Client: The target is a MerR family transcriptional regulator from Actinomycetes, possibly just one domain.

Target sequence: MSLSSVTFPGAGSFPFGPDEALFPISAVTELTGIAAHTLRGYERAGLLRPARTDGGMRLYSSNDLAVVRRAAALSGEGVNLAGIRRILALEAEVAALQGQIDALRLKLSGH

Starting minibinder: MLTREELIKKVKKMIKFIDKYEEFFDKNFKKKAKILKKLLKEPASSKEIRIVLKVVKELLKDKLKSFKKSKFDKEEAKEMKELIE

This is the structural model for those sequences.
Amino acid sequence: MSLSSVTFPGAGSFPFGPDEALFPISAVTELTGIAAHTLRGYERAGLLRPARTDGGMRLYSSNDLAVVRRAAALSGEGVNLAGIRRILALEAEVAALQGQIDALRLKLSGH
Amino acid sequence: MLTREELIKKVKKMIKFIDKYEEFFDKNFKKKAKILKKLLKEPASSKEIRIVLKVVKELLKDKLKSFKKSKFDKEEAKEMKELIE
């Protein structure tokens, strides 16, 4: 299951970049079903740091949508906001370490 | 509500406006418009196209607020307002 199959149509990849800030809050609520007040709560808790336009409007990326969806799923499992923040941070750290391992393995295989 | 084809037509009209007045939109704004234009490729659903329309509307509304003070003349601002509606 990919972000493109849930968020946008396509061949299973992001159109330009998963960190490209594109979606105002109203689009995020429609795409995710998550209420705007909950999204603002996620931001206050440090789960999200959406970009801002010159006019101050929040813009969310595809990666931000993934964080929102993951946070909502954990909330549905009964995890409180502090727990969600810690789990998301650990998941990001694991992903980064996995990427480092993959890169090192490529170097070793290509020597 | 608007049909899929009416939605696509409206989004394309807005993107055409952005292209026509290219010098008033910065590179970051034009990059977003280009992404949204590509997202209109089939087989986009009506829901997805409605999201694209909402995104483009919000971006133009935001830009209109920032541009009205200094850069668009009255006729250009009127044209943009009509597109957003």

Consultant: Every structure and binding outcome here comes from prediction rather than measurement.

Client: The binder's Leu59 rests against the target's own Leu59. With tyrosine in its place, is predicted binding increased, decreased or unchanged?

Consultant: Decreased. The tyrosine hydrogen-bonds to the backbone of target Leu22, but binder Ile35, Leu36 and Leu39 each lose a contact. The larger ring probably unsettles their helix, so the starting sequence remains the working design.

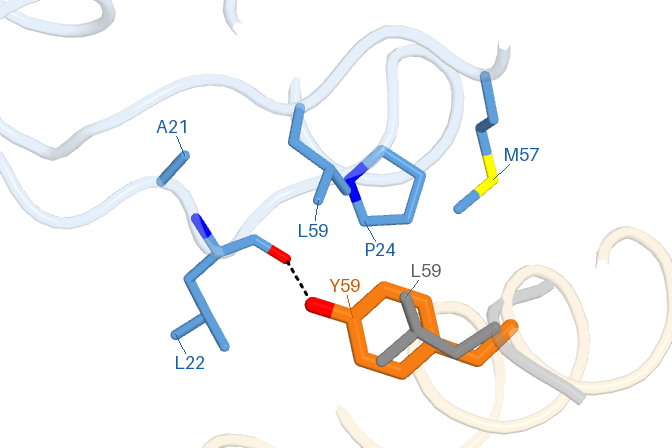
Tyrosine (orange) in place of binder Leu59 (gray), with target residues including Leu22, Met57 and Leu59 in blue. Dashes in these pictures mark polar contacts in a single prediction; the discussion ignores those that don't recur across predictions.

Client: Binder Arg50 grazes target Glu30. Is binding impaired by tyrosine in its place?

Consultant: Yes, severely in the prediction, and no reliable pose emerges. Losing positive charge near a glutamate could matter, but so faint a contact explains little.

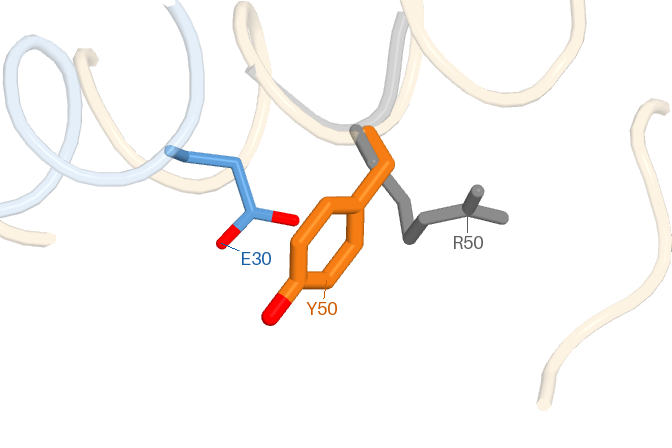
Tyrosine in place of binder Arg50, with target Glu30.

Client: Binder Asn28 only brushes target Glu20. Tell me whether leucine in its place affects binding.

Consultant: It seems to: predicted binding weakens sharply, with no trustworthy pose. A greasy side chain may be unwelcome beside that carboxylate.

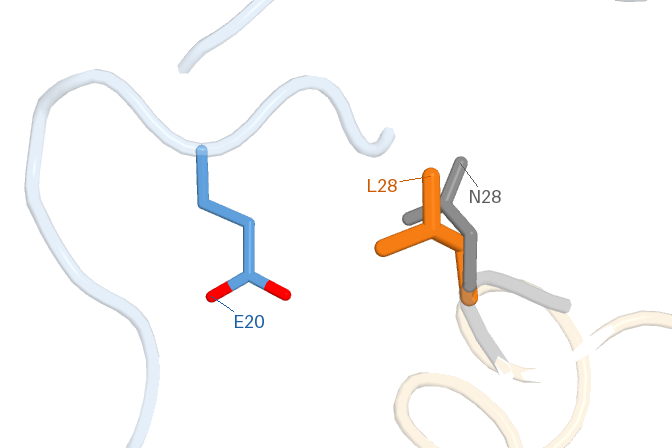
Leucine in place of binder Asn28, with target Glu20.

Client: Binder Glu48 skims target Thr7 and Phe8, while binder Leu59 meets the target's leucine. Is a variant with serine in place of Glu48 and glutamate in place of Leu59 predicted to bind better?

Consultant: No, far worse, and its placement is uncertain. Putting charge against a leucine is plausibly costly, but the two mutations cannot be judged separately.

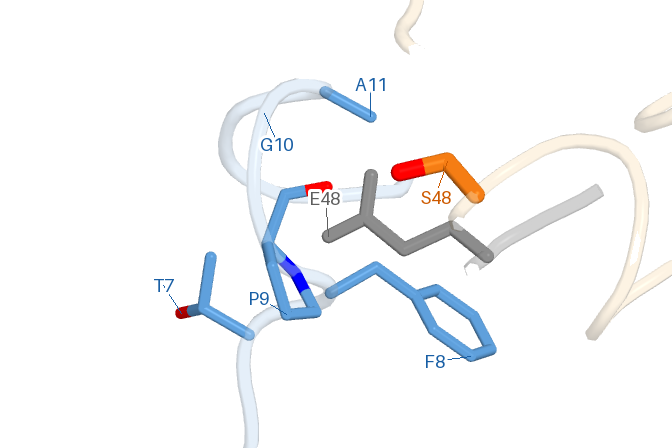
Serine in place of binder Glu48, with target Thr7, Phe8 and Pro9.

Client: Binder Lys32 salt-bridges to target Glu20, hydrogen-bonds to Ala21's backbone and touches Leu22 and Leu59. Binder Ile35 lies against target Phe16 and Glu20. Classify the effect of arginine in place of Lys32 together with threonine in place of Ile35.

Consultant: Predicted binding increases, making this the working design. Arginine keeps the lysine's contacts except the salt bridge, and binder Lys31 also lets go of Glu20. Threonine hydrogen-bonds to that glutamate and adds target Leu22, while binder Glu58 gains a hydrogen bond to target Ser26. A hydroxyl may suit this partly polar spot, though either mutation could be responsible.

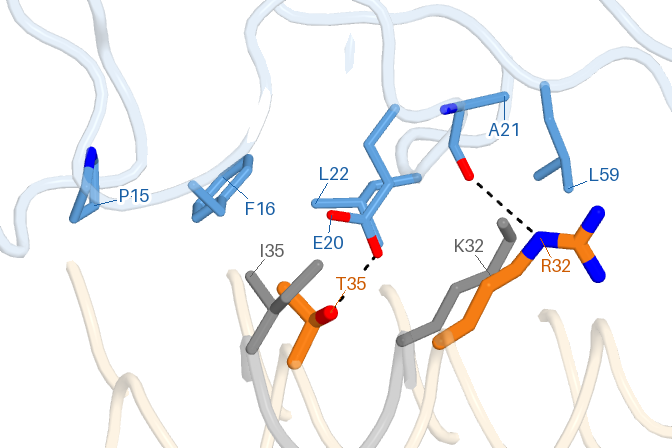
Arginine and threonine in place of binder Lys32 and Ile35, with target Phe16, Glu20, Ala21 and Leu22.

Client: Binder Glu58 now touches target Pro24 and bonds to Ser26. Is binding impaired by aspartate in its place?

Consultant: Yes, heavily, according to the prediction. Both contacts survive, but binder Ile51 loses target Glu30. Perhaps the shorter side chain reaches Ser26 only by pulling its helix out of position.

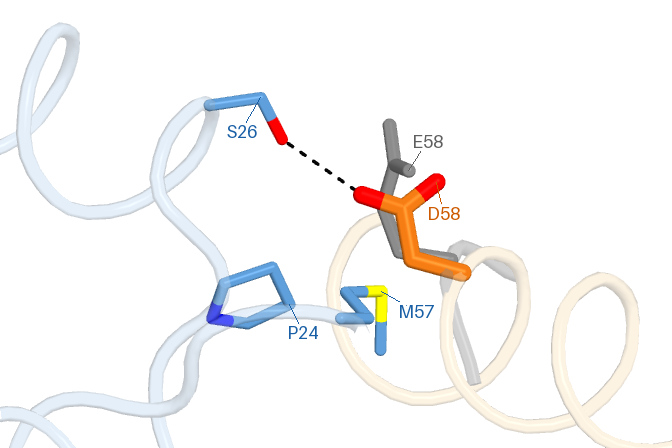
Aspartate in place of binder Glu58, with target Pro24 and Ser26.

Client: Binder Arg50 currently has no consistent target partner. Tell me whether lysine in its place affects binding.

Consultant: It doesn't appear to in the prediction, so arginine stays. Lysine likewise finds no partner. Unlike tyrosine, it keeps the charge and flexibility, which may be enough.

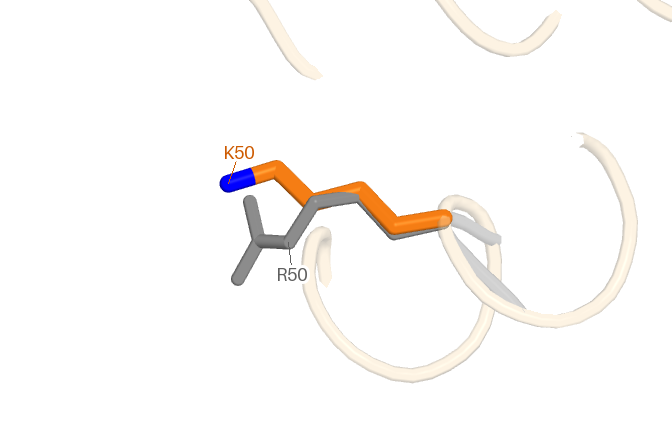
Lysine in place of binder Arg50, with no target residue close enough to draw.

Client: Binder Glu48 now just grazes target Ser4. Is the variant with glutamine in its place predicted to be the better binder?

Consultant: Yes, and it becomes the working design. Glutamine hydrogen-bonds to the backbone of target Ser13 and lies against Phe14. Binder Leu36, Glu42 and Ile51 gain target Phe16, Pro15 and Phe14, respectively. An amide can donate a hydrogen bond where a carboxylate cannot, which may help secure this target loop.

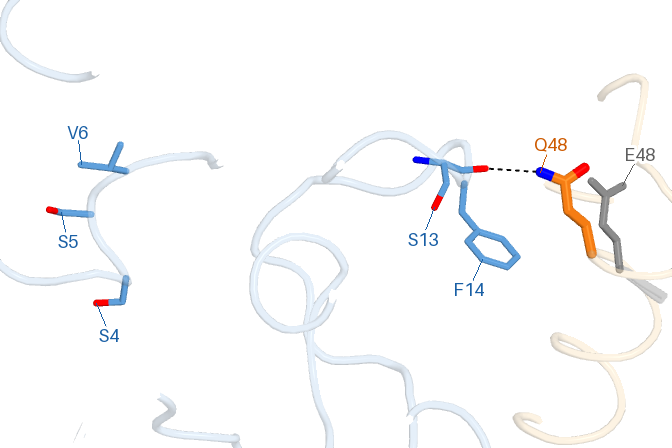
Glutamine in place of binder Glu48, with target Ser4, Ser13 and Phe14.

Client: Binder Pro43 sits in a loop, without lasting target contact. How would you classify binding with asparagine in its place?

Consultant: Greatly decreased, as modelled. Asparagine makes no steady contact either, yet binder Gln48 loses both partners and Leu36 loses target Phe16. Proline's rigidity probably helps position the flanking helices.

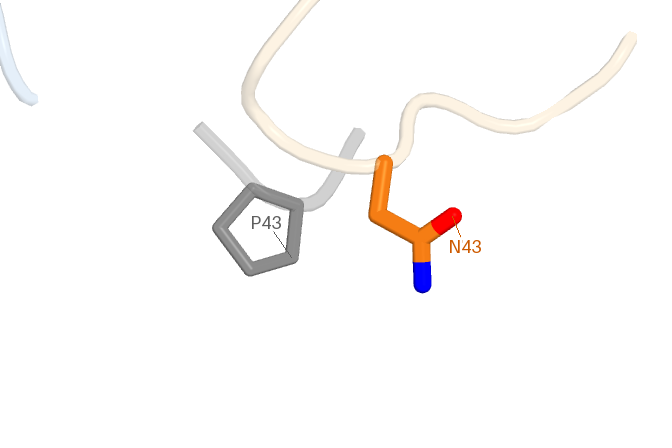
Asparagine in place of binder Pro43, with no target residue close enough to draw.

Client: Binder Lys54 lies over target Ser26 and Ala27 and salt-bridges to Glu30. Does tryptophan in its place impair binding?

Consultant: Yes, predicted binding falls steeply, leaving no dependable pose. Tryptophan cannot form the salt bridge and may crowd the target helix.

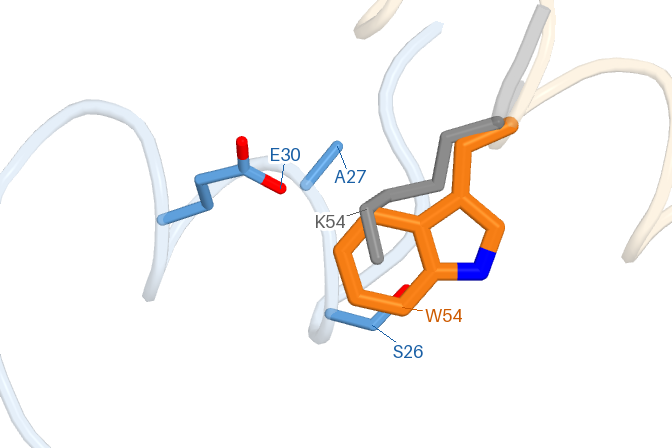
Tryptophan in place of binder Lys54, laid onto the earlier design's pose, with target Ser26, Ala27 and Glu30.

Client: Binder Thr35 touches target Phe16 and Leu22 and hydrogen-bonds to Glu20. Tell me whether tyrosine in its place affects binding.

Consultant: It seems to: modelled binding weakens greatly. The pose shifts, with tyrosine against target Phe8, Phe14, Pro15 and Phe16, and the Glu20 bond disappears. Binder Arg32 also loses target Leu59. The ring is probably too large for the original site.

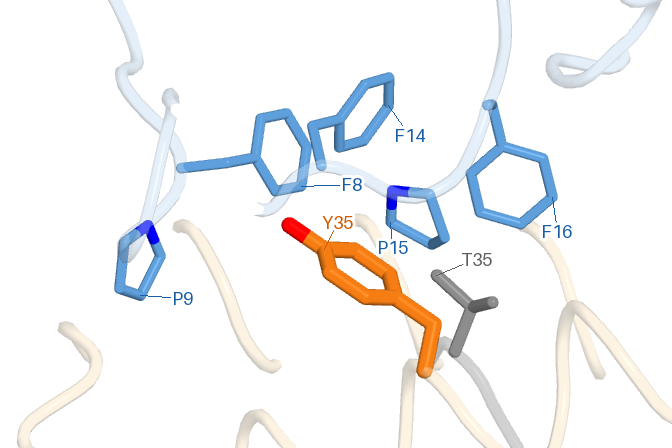
Tyrosine in place of binder Thr35, with the old binder laid onto the new pose, near target Phe8, Phe14, Pro15 and Phe16.

Client: Binder Ile51 nestles among target Phe14, Phe23, Glu30 and Leu31. Is the variant with valine in its place predicted to bind better?

Consultant: No, worse. Valine keeps the hydrophobic partners but misses Glu30. One carbon smaller, it likely underfills the site.

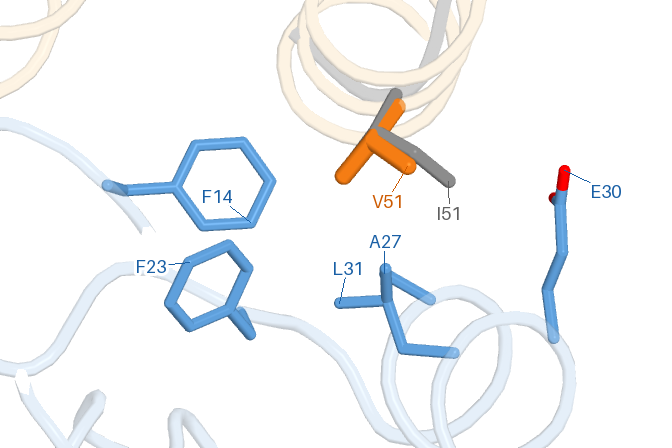
Valine in place of binder Ile51, with target Phe14, Phe23, Glu30 and Leu31.

Client: Binder Val52 makes glancing contact with target Phe16. Is binding increased, decreased or unchanged with phenylalanine in its place?

Consultant: Predicted to be much decreased. The ring reaches target Phe8, Phe14, Phe16 and Leu22, but the binder moves, breaking the bond between its Thr35 and target Glu20. The added bulk apparently displaces a better arrangement.

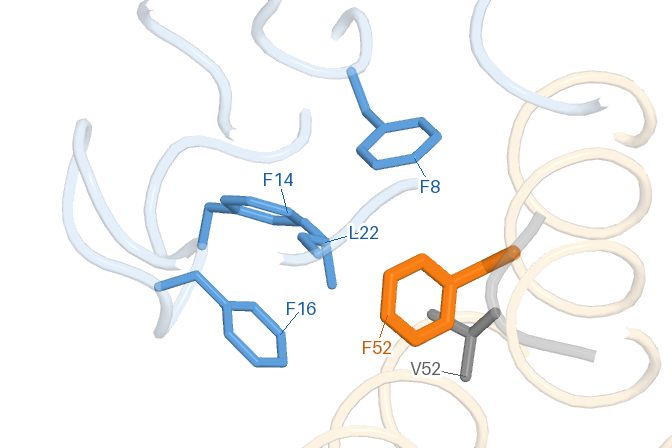
Phenylalanine in place of binder Val52, with target Phe8, Phe14, Phe16 and Leu22.

Client: Is binding impaired by threonine in place of that same lightly touching Val52?

Consultant: Yes, the prediction has it impaired. Threonine merely brushes target Phe14. It resembles valine in shape, so its hydroxyl is probably unwelcome in these hydrophobic surroundings.

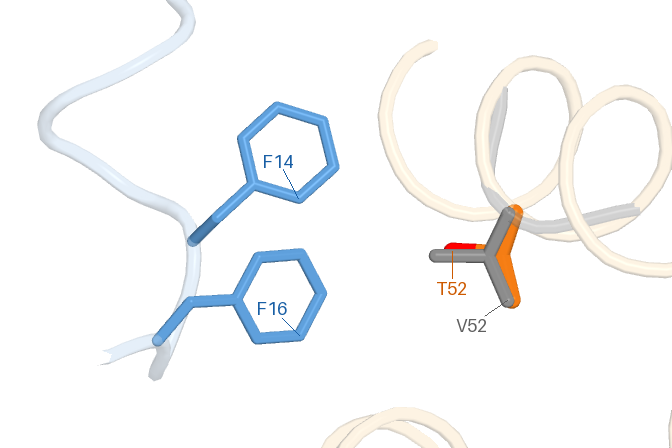
Threonine in place of binder Val52, with target Phe14 and Phe16.

Client: Binder Val56 has no regular contact with the target. Tell me whether leucine in its place affects binding.

Consultant: It seems to: predicted binding improves, and this becomes the working design. Leucine has no steady partner either, so contacts don't explain the gain. It might stabilize the binder's helix or interior.

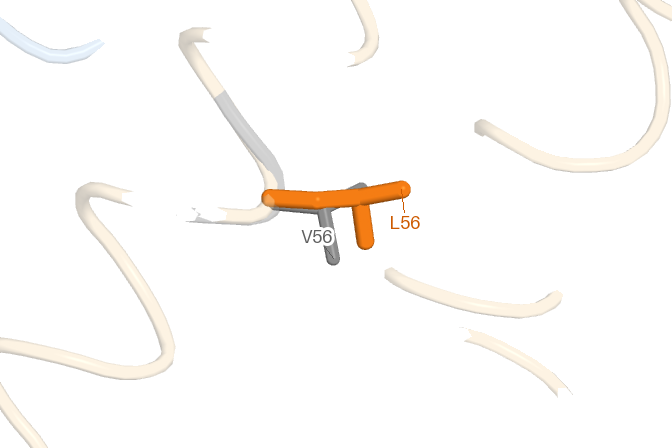
Leucine in place of binder Val56, with no target residue close enough to draw.

Client: Binder Ala44 has no stable target contact, while Glu58 meets target Pro24 and Ser26. Is a variant with leucine in place of Ala44 and aspartate in place of Glu58 predicted to be better?

Consultant: No, far worse. Leucine finds no partner and aspartate keeps both, but contacts along the target's Ser13-to-Phe16 loop rearrange, and binder Gln48 loses its hydrogen bond. Aspartate alone was already damaging, so leucine's part is unclear.

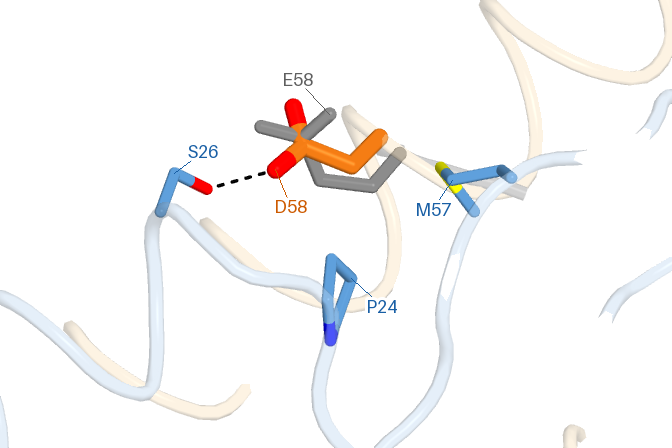
Aspartate in place of binder Glu58, with target Pro24, Ser26 and Met57.

Client: Binder Lys38 lightly touches target Pro15. Classify the effect of glutamate in its place.

Consultant: Essentially unchanged in the prediction, so lysine stays. Glutamate touches Pro15 just as lightly, suggesting that charge matters little here.

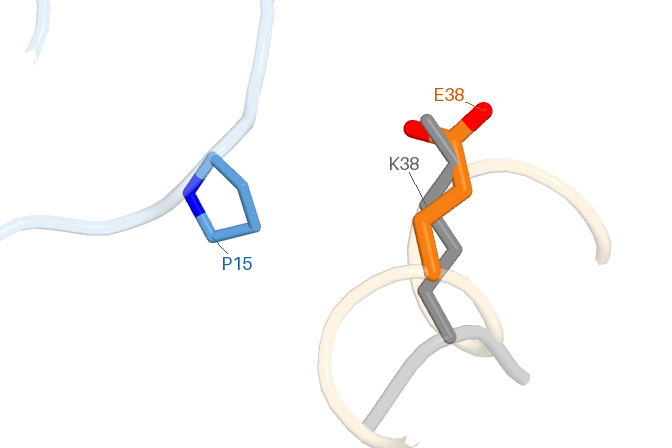
Glutamate in place of binder Lys38, with target Pro15.

Client: Binder Thr35 bonds to target Glu20 beside Phe16 and Leu22, and binder Leu59 still meets the target's leucine. Is binding impaired by isoleucine in place of Thr35 with tyrosine in place of Leu59?

Consultant: Yes, it is predicted to suffer. Isoleucine keeps the packing without the hydrogen bond, and tyrosine again bonds to the backbone of target Leu22. The pose shifts, and binder Gln48 loses target Ser13. Tyrosine also hurt alone, but either mutation may contribute.

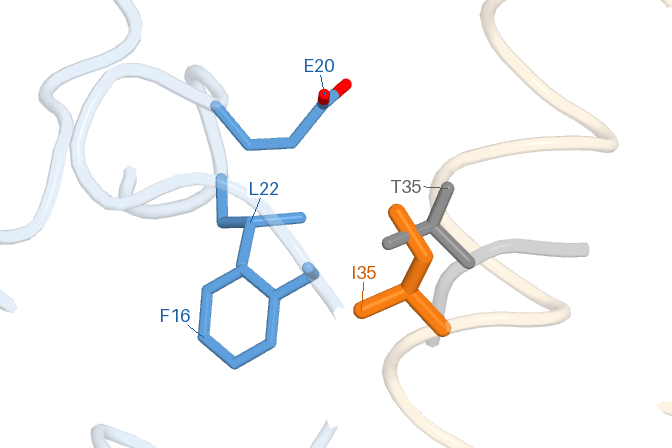
Isoleucine in place of binder Thr35, with target Phe16, Glu20 and Leu22.

Client: Which design is best overall?

Consultant: The one carrying Arg32, Thr35, Gln48 and Leu56. It is predicted to bind far better than the start, with a confidently modelled interface.

Final sequence: MLTREELIKKVKKMIKFIDKYEEFFDKNFKKRAKTLKKLLKEPASSKQIRIVLKVLKELLKDKLKSFKKSKFDKEEAKEMKELIE

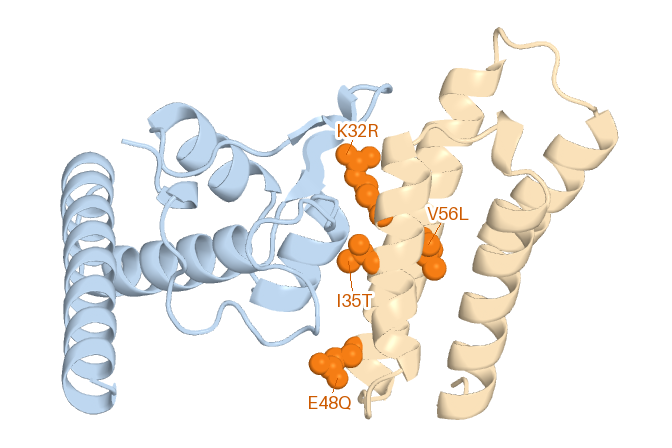
The final complex, with the target pale blue, the binder pale orange and side chains that differ from the start as orange spheres.

Client: What does this target want from a binder?

Consultant: The predictions favor moderately sized aliphatic side chains on its hydrophobic face: binder Leu36 and Leu39 against target Pro15, Phe16 and Leu22, Ile51 and Val55 around target Phe23, and Leu59 against the target's leucine.

Around these, they favor polar groups with the right reach. Binder Arg32 and Gln48 bond to the target backbone at Ala21 and Ser13. Binder Thr35, Glu58 and Asp62 hydrogen-bond to target Glu20, Ser26 and Thr53, and Lys54 pairs with target Glu30. Behind the interface, they prefer binder Pro43, Leu56 and a positive residue at 50.

They disfavor aromatic rings at binder positions 35, 50, 52, 54 and 59, shorter side chains at 51 and 58, leucine at 28 and a hydroxyl at 52. Added contacts tend to lose out when they displace the existing fit.